Target, an LCCL domain-containing protein from Spirochaetia: MRIKWILPILSVVALAACGPKPIDVQCTDSVQKIKTMTEGKNEFAVKCPAGCGQGSIWGTDIYTTDSSICKAALHAGVIKQDGGKVSVELLPGQDSYEGSERNGVTTSSWPSYGSSFKVK

Starting binder, a 126-residue nanobody (VHH): QVQLVESGGGSVQAGGSLRLSCAASGNTDSIFFTGWFRQAPGKEREGVAALDWLVRYTYYADSVKGRFTVSLDNAKNTVYLQMNSLKPEDTALYYCAAGTNNGSPGRLTTGAYDYWGQGTQVTVSA

A model of the two together, with the target as the first chain:
Amino acid sequence: MRIKWILPILSVVALAACGPKPIDVQCTDSVQKIKTMTEGKNEFAVKCPAGCGQGSIWGTDIYTTDSSICKAALHAGVIKQDGGKVSVELLPGQDSYEGSERNGVTTSSWPSYGSSFKVK
Amino acid sequence: QVQLVESGGGSVQAGGSLRLSCAASGNTDSIFFTGWFRQAPGKEREGVAALDWLVRYTYYADSVKGRFTVSLDNAKNTVYLQMNSLKPEDTALYYCAAGTNNGSPGRLTTGAYDYWGQGTQVTVSA
């Protein structure tokens, strides 16, 4: 009888690299509402609760910074009704914002606004 | 209400540098952008530089691009204007202003601003 050497399978516990903690937001919170929590960054993450679909939003793909973040994320298709993590990128204002209907969410058009965001 | 206090003005020879400061107090959470304006004798007040507090973008008049830099120390609610390569035509009373309506279009137009400081004199001699 040959004794086979059984190497123990070392379970690699993947140490989660500490990324920035997402900002916990409510369904209607805008970037402007949470501006003191972004630490001056133009890119950050938020955590959207389930069931967001309320609030006002203006634009398509690029939204005004007073738009609801989580409703914009539903419109863009970044999250579904179960919520989730949303990456936000801040952008300068635009001279106009085109409203549309996507993913069951309707947004409004708006003329000039001072700052914008997109989600991914 | 927002209060703005400028400092750092003075006299300097052409080619020199100055740093202006604008300390904001009161309801500073209402501030969306700050601007620096200047007024020379016999001229209209004109926009020089501005900074969005939320998105951290900066704006400059063509006459100062590459020479002036605006920045924000958010912890101190203080905006700076670094002025390099100063020219006699930069001589003016410099004002800090704060805008509280993010829907306002122009960052270098006086009509966008709700609060104004008293101004600080900058004099550039040949």

The site on the target spans helical residues including V31, Q32 and K35, strand residues L90 to P92, S115 and S116, and loops carrying G40 to N42, T65, G93 to D95, W110 and S112 to G114. The starting nanobody meets the helical part with CDR1, reaches from there to the strands with CDR2, and sets CDR3 against the loop around target G114. Numbering is sequential along each chain, with no antibody scheme applied. All structures and binding effects here are computed predictions, not measurements.

## Round 1: S30G and R107Y

The binder bearing S30G and R107Y is predicted to engage the target far less tightly than the starting design, which remains the incumbent, or best design so far. Binder S30 in CDR1 only grazes target K35, while R107 in CDR3 hydrogen-bonds to the backbone of target G114. The variant cannot be placed reliably. Losing the arginine's bond is a plausible cause, though glycine may also loosen CDR1.

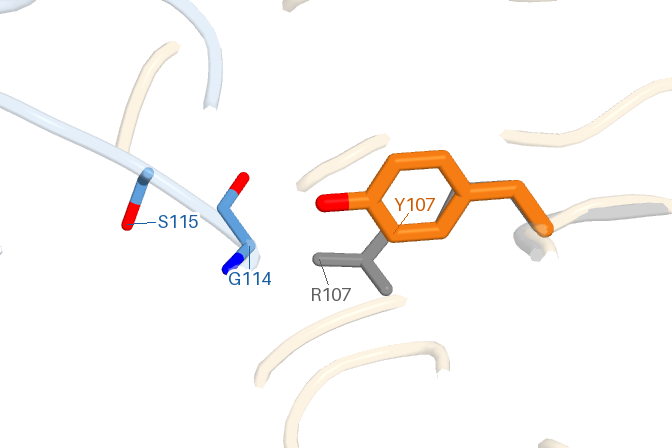
R107Y laid onto the earlier pose near target G114 and S115, with the old side chain gray, the new one orange and target residues blue. Dashes in these pictures mark polar contacts in a single prediction; the text counts only contacts that most of the models share.

## Round 2: Y57F and N102L

When Y57F and N102L are introduced, the modelled complex is weaker, and its geometry is uncertain. Binder Y57 in CDR2 rests on target L91 and P92. Binder N102 in CDR3 hydrogen-bonds to target Q32, T65 and S115, lies against Y113 and G114, and pairs backbones with G114. Leucine is similar in size but has no polar side-chain atoms, making N102L the likelier cause.

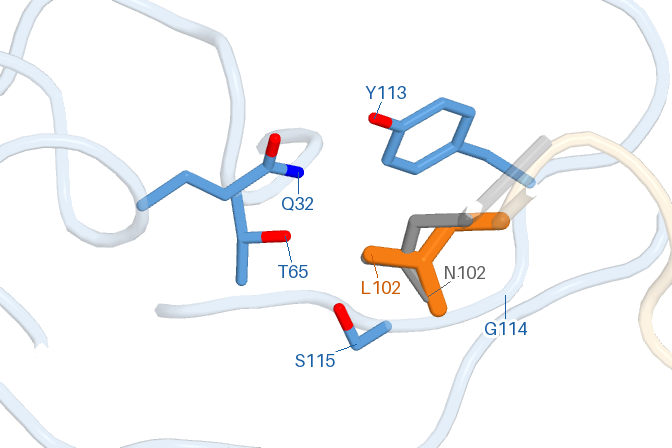
N102L among target Q32, T65, Y113, G114 and S115.

## Round 3: S30P and Y57F

In simulations, the S30P and Y57F variant is predicted to bind less favorably than the incumbent. No dependable pose emerges. Proline restricts the CDR1 backbone beside target K35, and phenylalanine removes the hydroxyl from the ring lying on target L91 and P92. This round cannot separate the two effects.

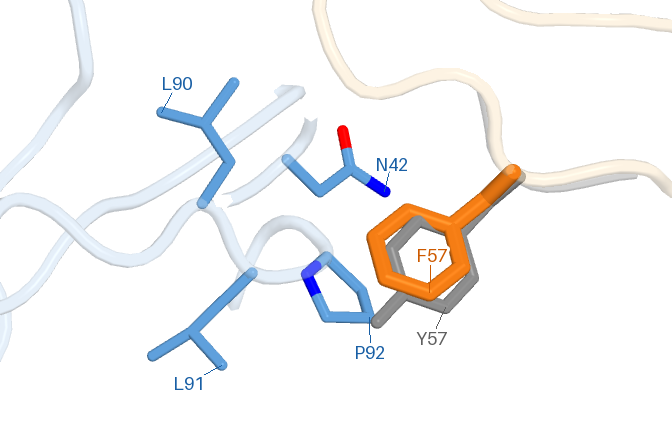
Y57F beside target N42, L90, L91 and P92.

## Round 4: V55I and Y57F

For V55I with Y57F, predicted binding is about unchanged, and the incumbent stays. Binder I55 in CDR2 keeps valine's backbone hydrogen bond to target N42 and its packing against L90 and S115. Binder F57 holds target P92 but loses L91. The tyrosine hydroxyl therefore looks dispensable here, unless the two mutations offset each other.

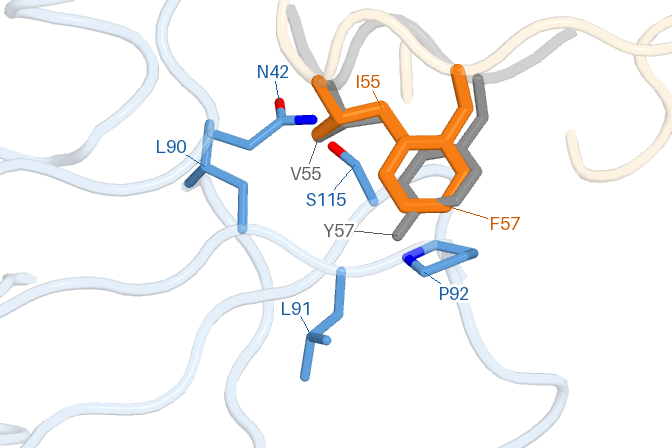
V55I and Y57F with target N42, L90, L91, P92 and S115.

## Round 5: R107L

The R107L variant is compared with the incumbent, and its predicted binding is judged far worse. Leucine cannot replace the hydrogen bond from arginine to the target G114 backbone, and the model finds no convincing placement. This single mutation shows that binder R107 matters, probably because its long side chain can deliver a donor to a backbone carbonyl.

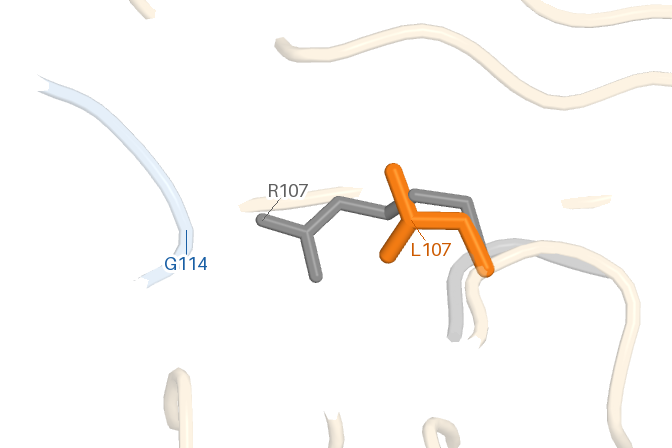
R107L overlaid on the earlier pose, next to target G114.

## Round 6: Y57W

Once Y57W is in the sequence, affinity is expected to be lower. Tyrosine lies against target L91 and P92, whereas the tryptophan variant has no trustworthy pose. Being aromatic is apparently not enough at binder position 57, and the larger indole may fit this surface poorly.

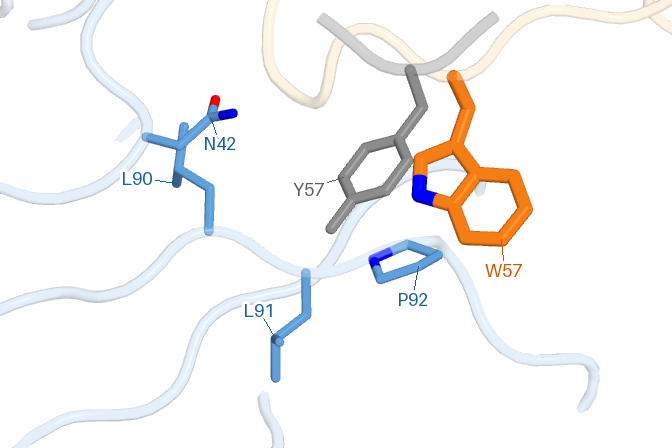
Y57W beside target N42, L90, L91 and P92.

## Round 7: D29R and Y57E

The binder bearing D29R and Y57E is predicted to hold the target far less tightly than the incumbent does. Its new contacts are unresolved. Binder D29 in CDR1 makes a backbone hydrogen bond to target K35, and arginine would bring a like charge near that lysine. Y57E trades the ring on target L91 and P92 for a carboxylate. Either could be costly.

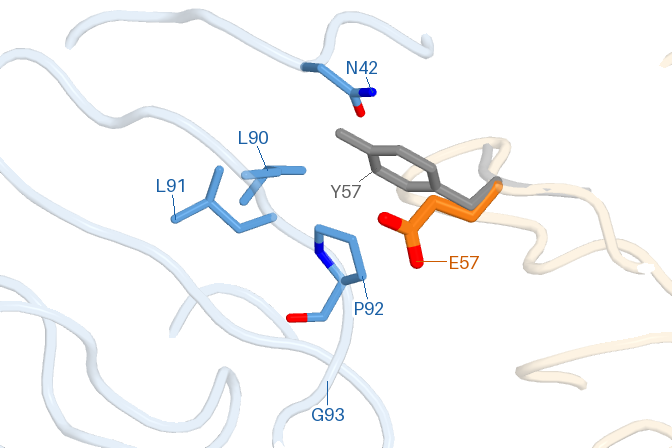
Y57E laid onto the earlier pose, with target N42 and L90 to G93.

## Round 8: V55A and R56M

When V55A and R56M are introduced, the computed complex is weaker, with no well-defined arrangement. Binder V55 touches target L90 and S115 and bonds through its backbone to N42, while binder R56 leans on target G40. Alanine probably covers less of the strand surface, but methionine's lack of charge may also contribute.

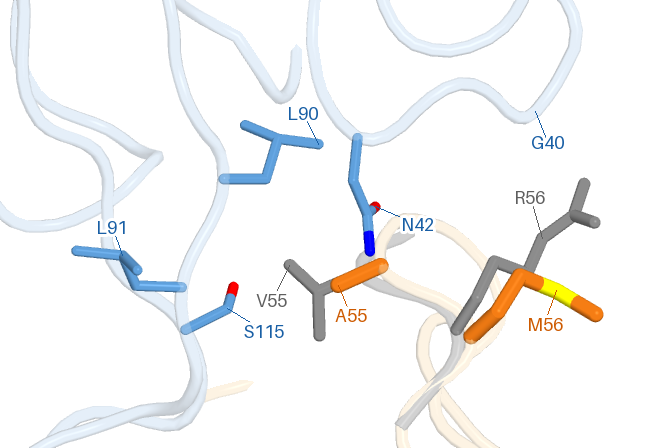
V55A and R56M overlaid on the earlier pose, near target G40, N42, L90, L91 and S115.

## Round 9: F32Q

In simulations, the F32Q variant is predicted to bind less favorably than the incumbent. Binder F32 in CDR1 sits against the target's own Q32, and the replacement's contacts cannot be read with confidence. A broad, rigid ring presumably covers this helical surface better than a flexible amide.

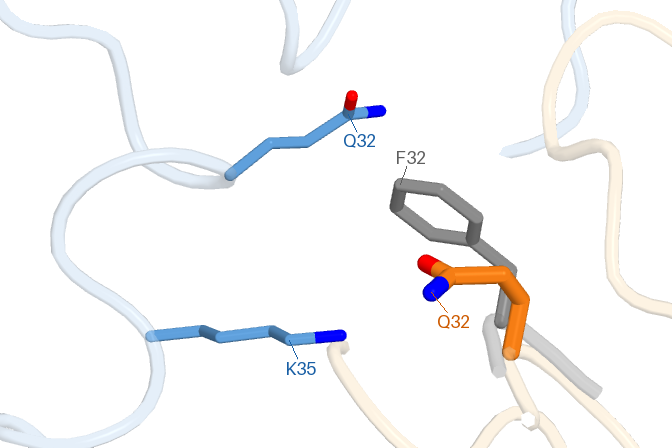
Binder mutation F32Q facing target Q32 and K35.

## Round 10: I31E and V55Q

For I31E with V55Q, the prediction is weakened binding, without a reliable pose. Binder I31 in CDR1 makes a backbone hydrogen bond to target K35, so an acidic side chain there need not reach the lysine. V55Q puts a polar group where valine meets target L90. Either loss of a hydrophobic side chain could be responsible, and the starting design remains the incumbent.

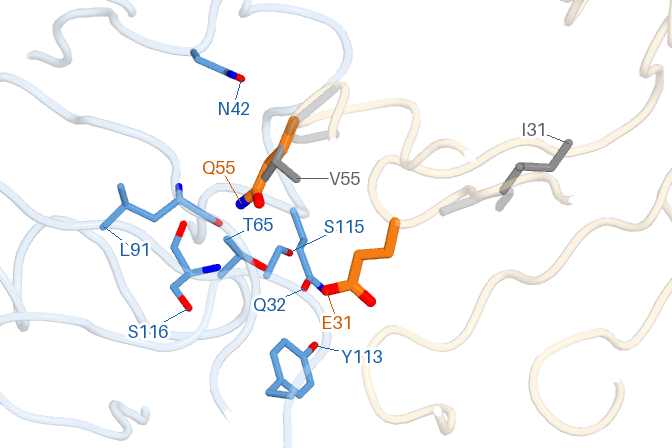
V55Q and I31E laid onto the earlier pose, with target residues including Q32, N42, T65 and S115.

## Round 11: T58P

The T58P variant is set against the incumbent, and its predicted binding is judged better. Neither threonine nor proline at this CDR2 position touches the target steadily, and neighboring binder Y57 loses its contact with target L91. The contacts do not explain the gain, though proline may steady the loop in a useful shape. T58P is carried forward.

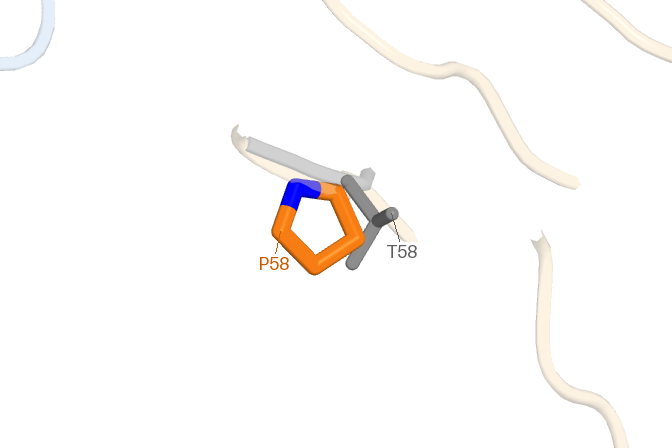
T58P, with no target residue close enough to be drawn.

## Round 12: R56H and G103M

Once R56H and G103M are in the sequence, affinity is expected to be higher, and both join the incumbent. Where binder R56 only rests on target G40, H56 contacts G40 and N42 and hydrogen-bonds to both, in G40's case to the backbone. In CDR3, G103 hardly reaches the target, but M103 lies against target W110 and Y113 and makes a backbone hydrogen bond to S112. Flexible, nonpolar methionine suits such aromatic surfaces.

Elsewhere, binder L54 exchanges target L90 for Q32, binder Y57 regains target L91, and binder N102 loses its bond to target T65. Both mutations add contacts, so neither can take the credit alone.

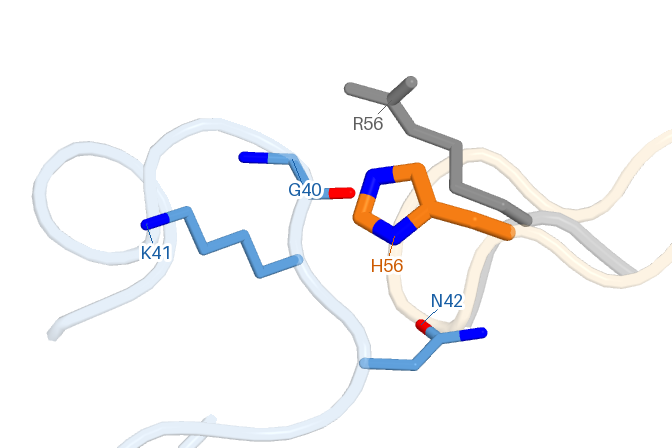
R56H beside target G40, K41 and N42.

## Round 13: D29E and S104N

The binder bearing D29E and S104N is predicted to engage the target about as tightly as the incumbent does, and neither mutation is kept. Binder E29 retains the negative charge and the backbone bond to target K35. Binder S104 in CDR3 skims target S112 to G114, while N104 makes no lasting contact. Binder Y57 loses target L91 and binder M103 loses its bond to target S112, at little apparent net cost.

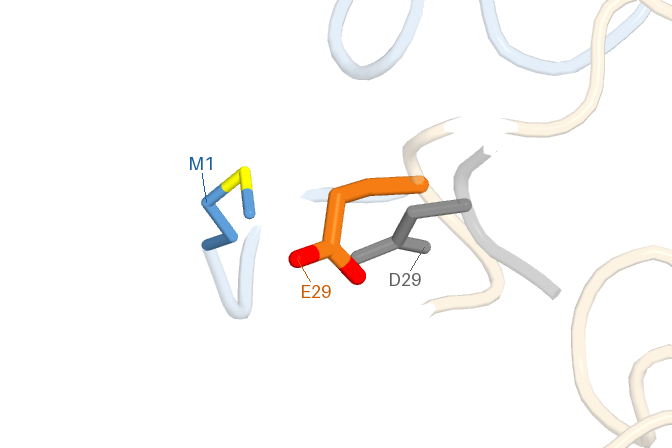
D29E with target M1.

## Round 14: N102K and S104D

When N102K and S104D are introduced, the modelled complex is far weaker and cannot be assembled with confidence. In the incumbent, N102 fits against target Y113 and G114 and bonds to S115 and the G114 backbone. Lysine is probably too long to reproduce that fit, although the new charge at binder position 104, beside the same target loop, may share the blame.

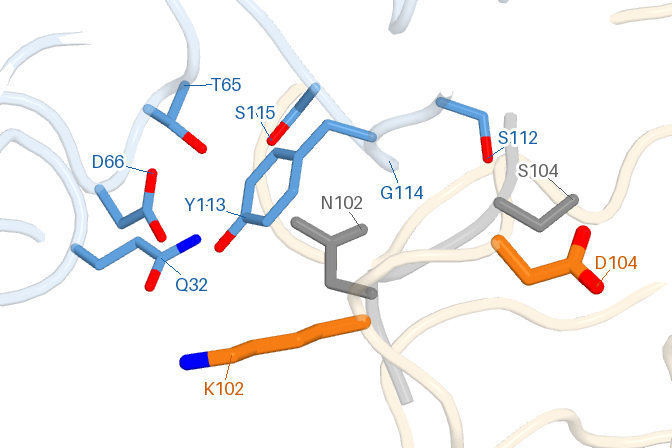
N102K and S104D among target Q32, T65, D66 and S112 to S115.

## Round 15: V55I and S104F

In simulations, the V55I and S104F variant is predicted to bind more favorably than the incumbent, which it replaces. Binder I55 keeps target L90 and S115, exchanges L91 for P92, and gives up the backbone bond to N42. Binder F104, like serine, only brushes target S112 to G114, and binder Y57 loses target L91.

Isoleucine's extra carbon may fill the strand surface better. However, V55I brings no net gain alongside Y57F in round 4, so the source of the improvement is unsettled.

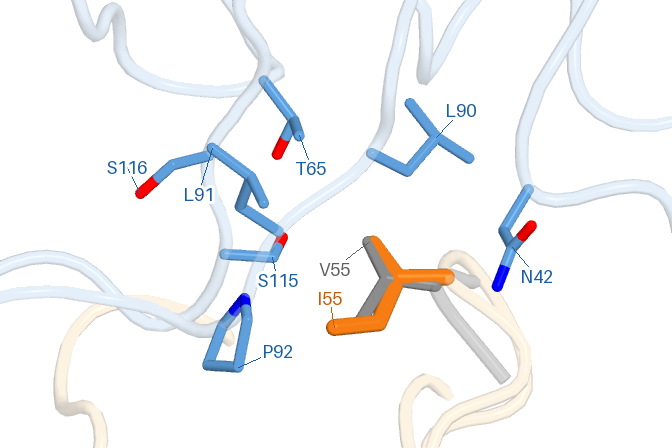
V55I with target N42, T65, L90 to P92, S115 and S116.

## Round 16: I55T

For I55T, predicted binding is greatly weakened relative to the incumbent. Threonine restores the backbone hydrogen bond to target N42 but loses the packing against L90, P92 and S115. Binder L54 and H56 also lose target Q32 and K41, respectively. Isoleucine and threonine are both beta-branched, so nonpolar bulk seems to be what counts, and the recovered bond does not compensate.

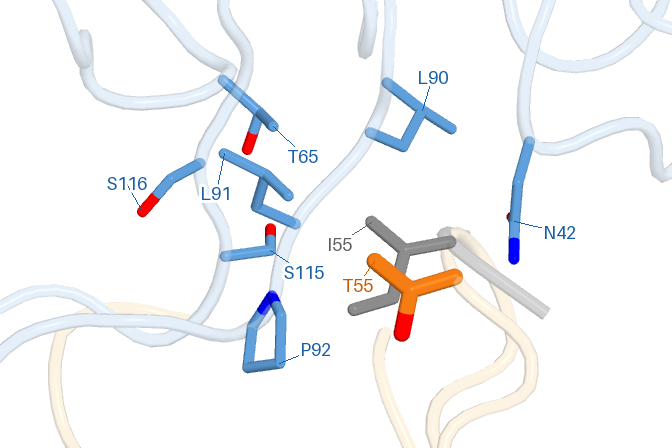
I55T with target N42, T65, L90 to P92, S115 and S116.

## Round 17: Y57K and P105D

The Y57K and P105D variant is weighed against the incumbent, and its computed binding is judged far worse. Binder Y57 rests on target P92, and P105 in CDR3 on target G93, but the variant's contacts are indeterminate. Both mutations put charges where uncharged rings were packed, which may carry a desolvation cost. Removing proline may also loosen CDR3.

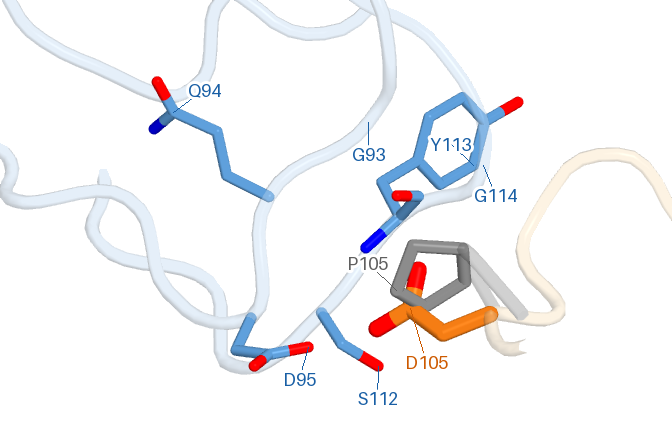
P105D overlaid on the earlier pose, near target G93 to D95 and S112 to G114.

## Round 18: I55F and N102L

Once I55F and N102L are in the sequence, affinity is expected to be far lower, and no credible pose is found. Phenylalanine may be too bulky for the space binder I55 fills against target L90, P92 and S115. Leucine cannot make the side-chain bonds from binder N102 to target Q32 and S115. As in round 2, the effect of N102L is not isolated.

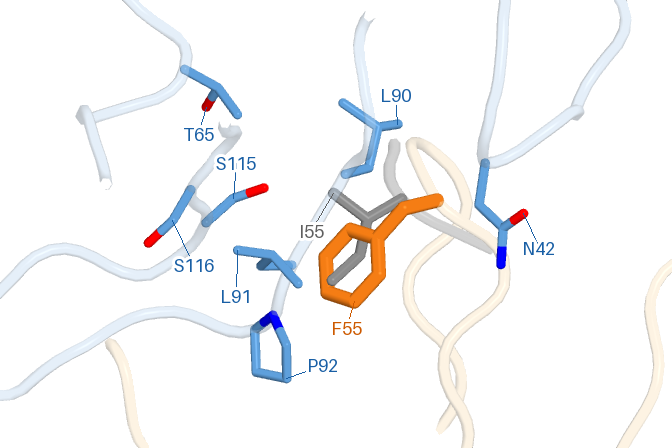
I55F with target N42, T65, L90 to P92, S115 and S116.

## The resulting design

The best design overall is the incumbent from round 15: QVQLVESGGGSVQAGGSLRLSCAASGNTDSIFFTGWFRQAPGKEREGVAALDWLIHYPYYADSVKGRFTVSLDNAKNTVYLQMNSLKPEDTALYYCAAGTNNMFPGRLTTGAYDYWGQGTQVTVSA

It carries V55I, R56H, T58P, G103M and S104F. Its predicted binding is far better than the starting design's, and its interface is modelled with moderate confidence.

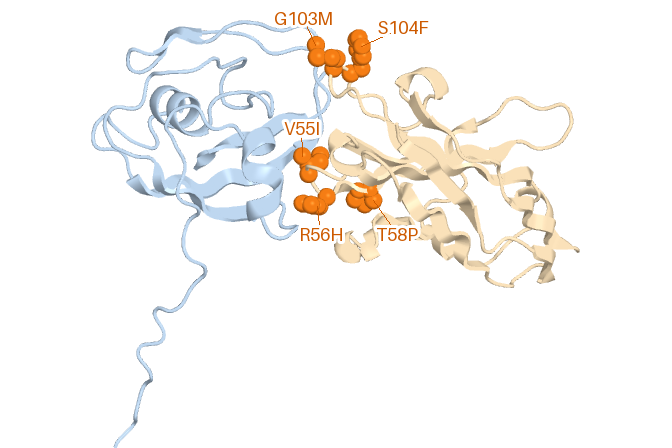
The whole final complex, with the target pale blue, the binder pale orange and side chains that differ from the start as orange spheres.

## What the target wants

In CDR1 and CDR2, the predictions favor nonpolar side chains of the right size. On the helical side, binder F32 covers target Q32, binder L54 meets target V31, Q32, K35 and T65, and binder D29 makes a backbone bond to target K35, as glutamate also can. On the strands, they favor isoleucine at binder position 55, against target L90, P92 and S115, and a single aromatic ring at 57. Histidine at 56, beside target G40 and K41, and proline at 58 complete the loop.

In CDR3, they favor hydrogen bonding from a compact amide at 102 to target Q32 and S115, and from arginine at 107 to the target G114 backbone. Binder M103 adds packing against target W110 and Y113, and binder P105 against target G93. The support for binder H56, N102, M103, F104 and P105 comes only from paired mutations.

The clearest changes to avoid in the binder, each predicted to weaken binding alone, are threonine at 55, leucine at 107, tryptophan at 57 and glutamine at 32. Paired mutations also argue, less directly, against replacing N102, placing a charge at 57, or using alanine, glutamine or phenylalanine at 55.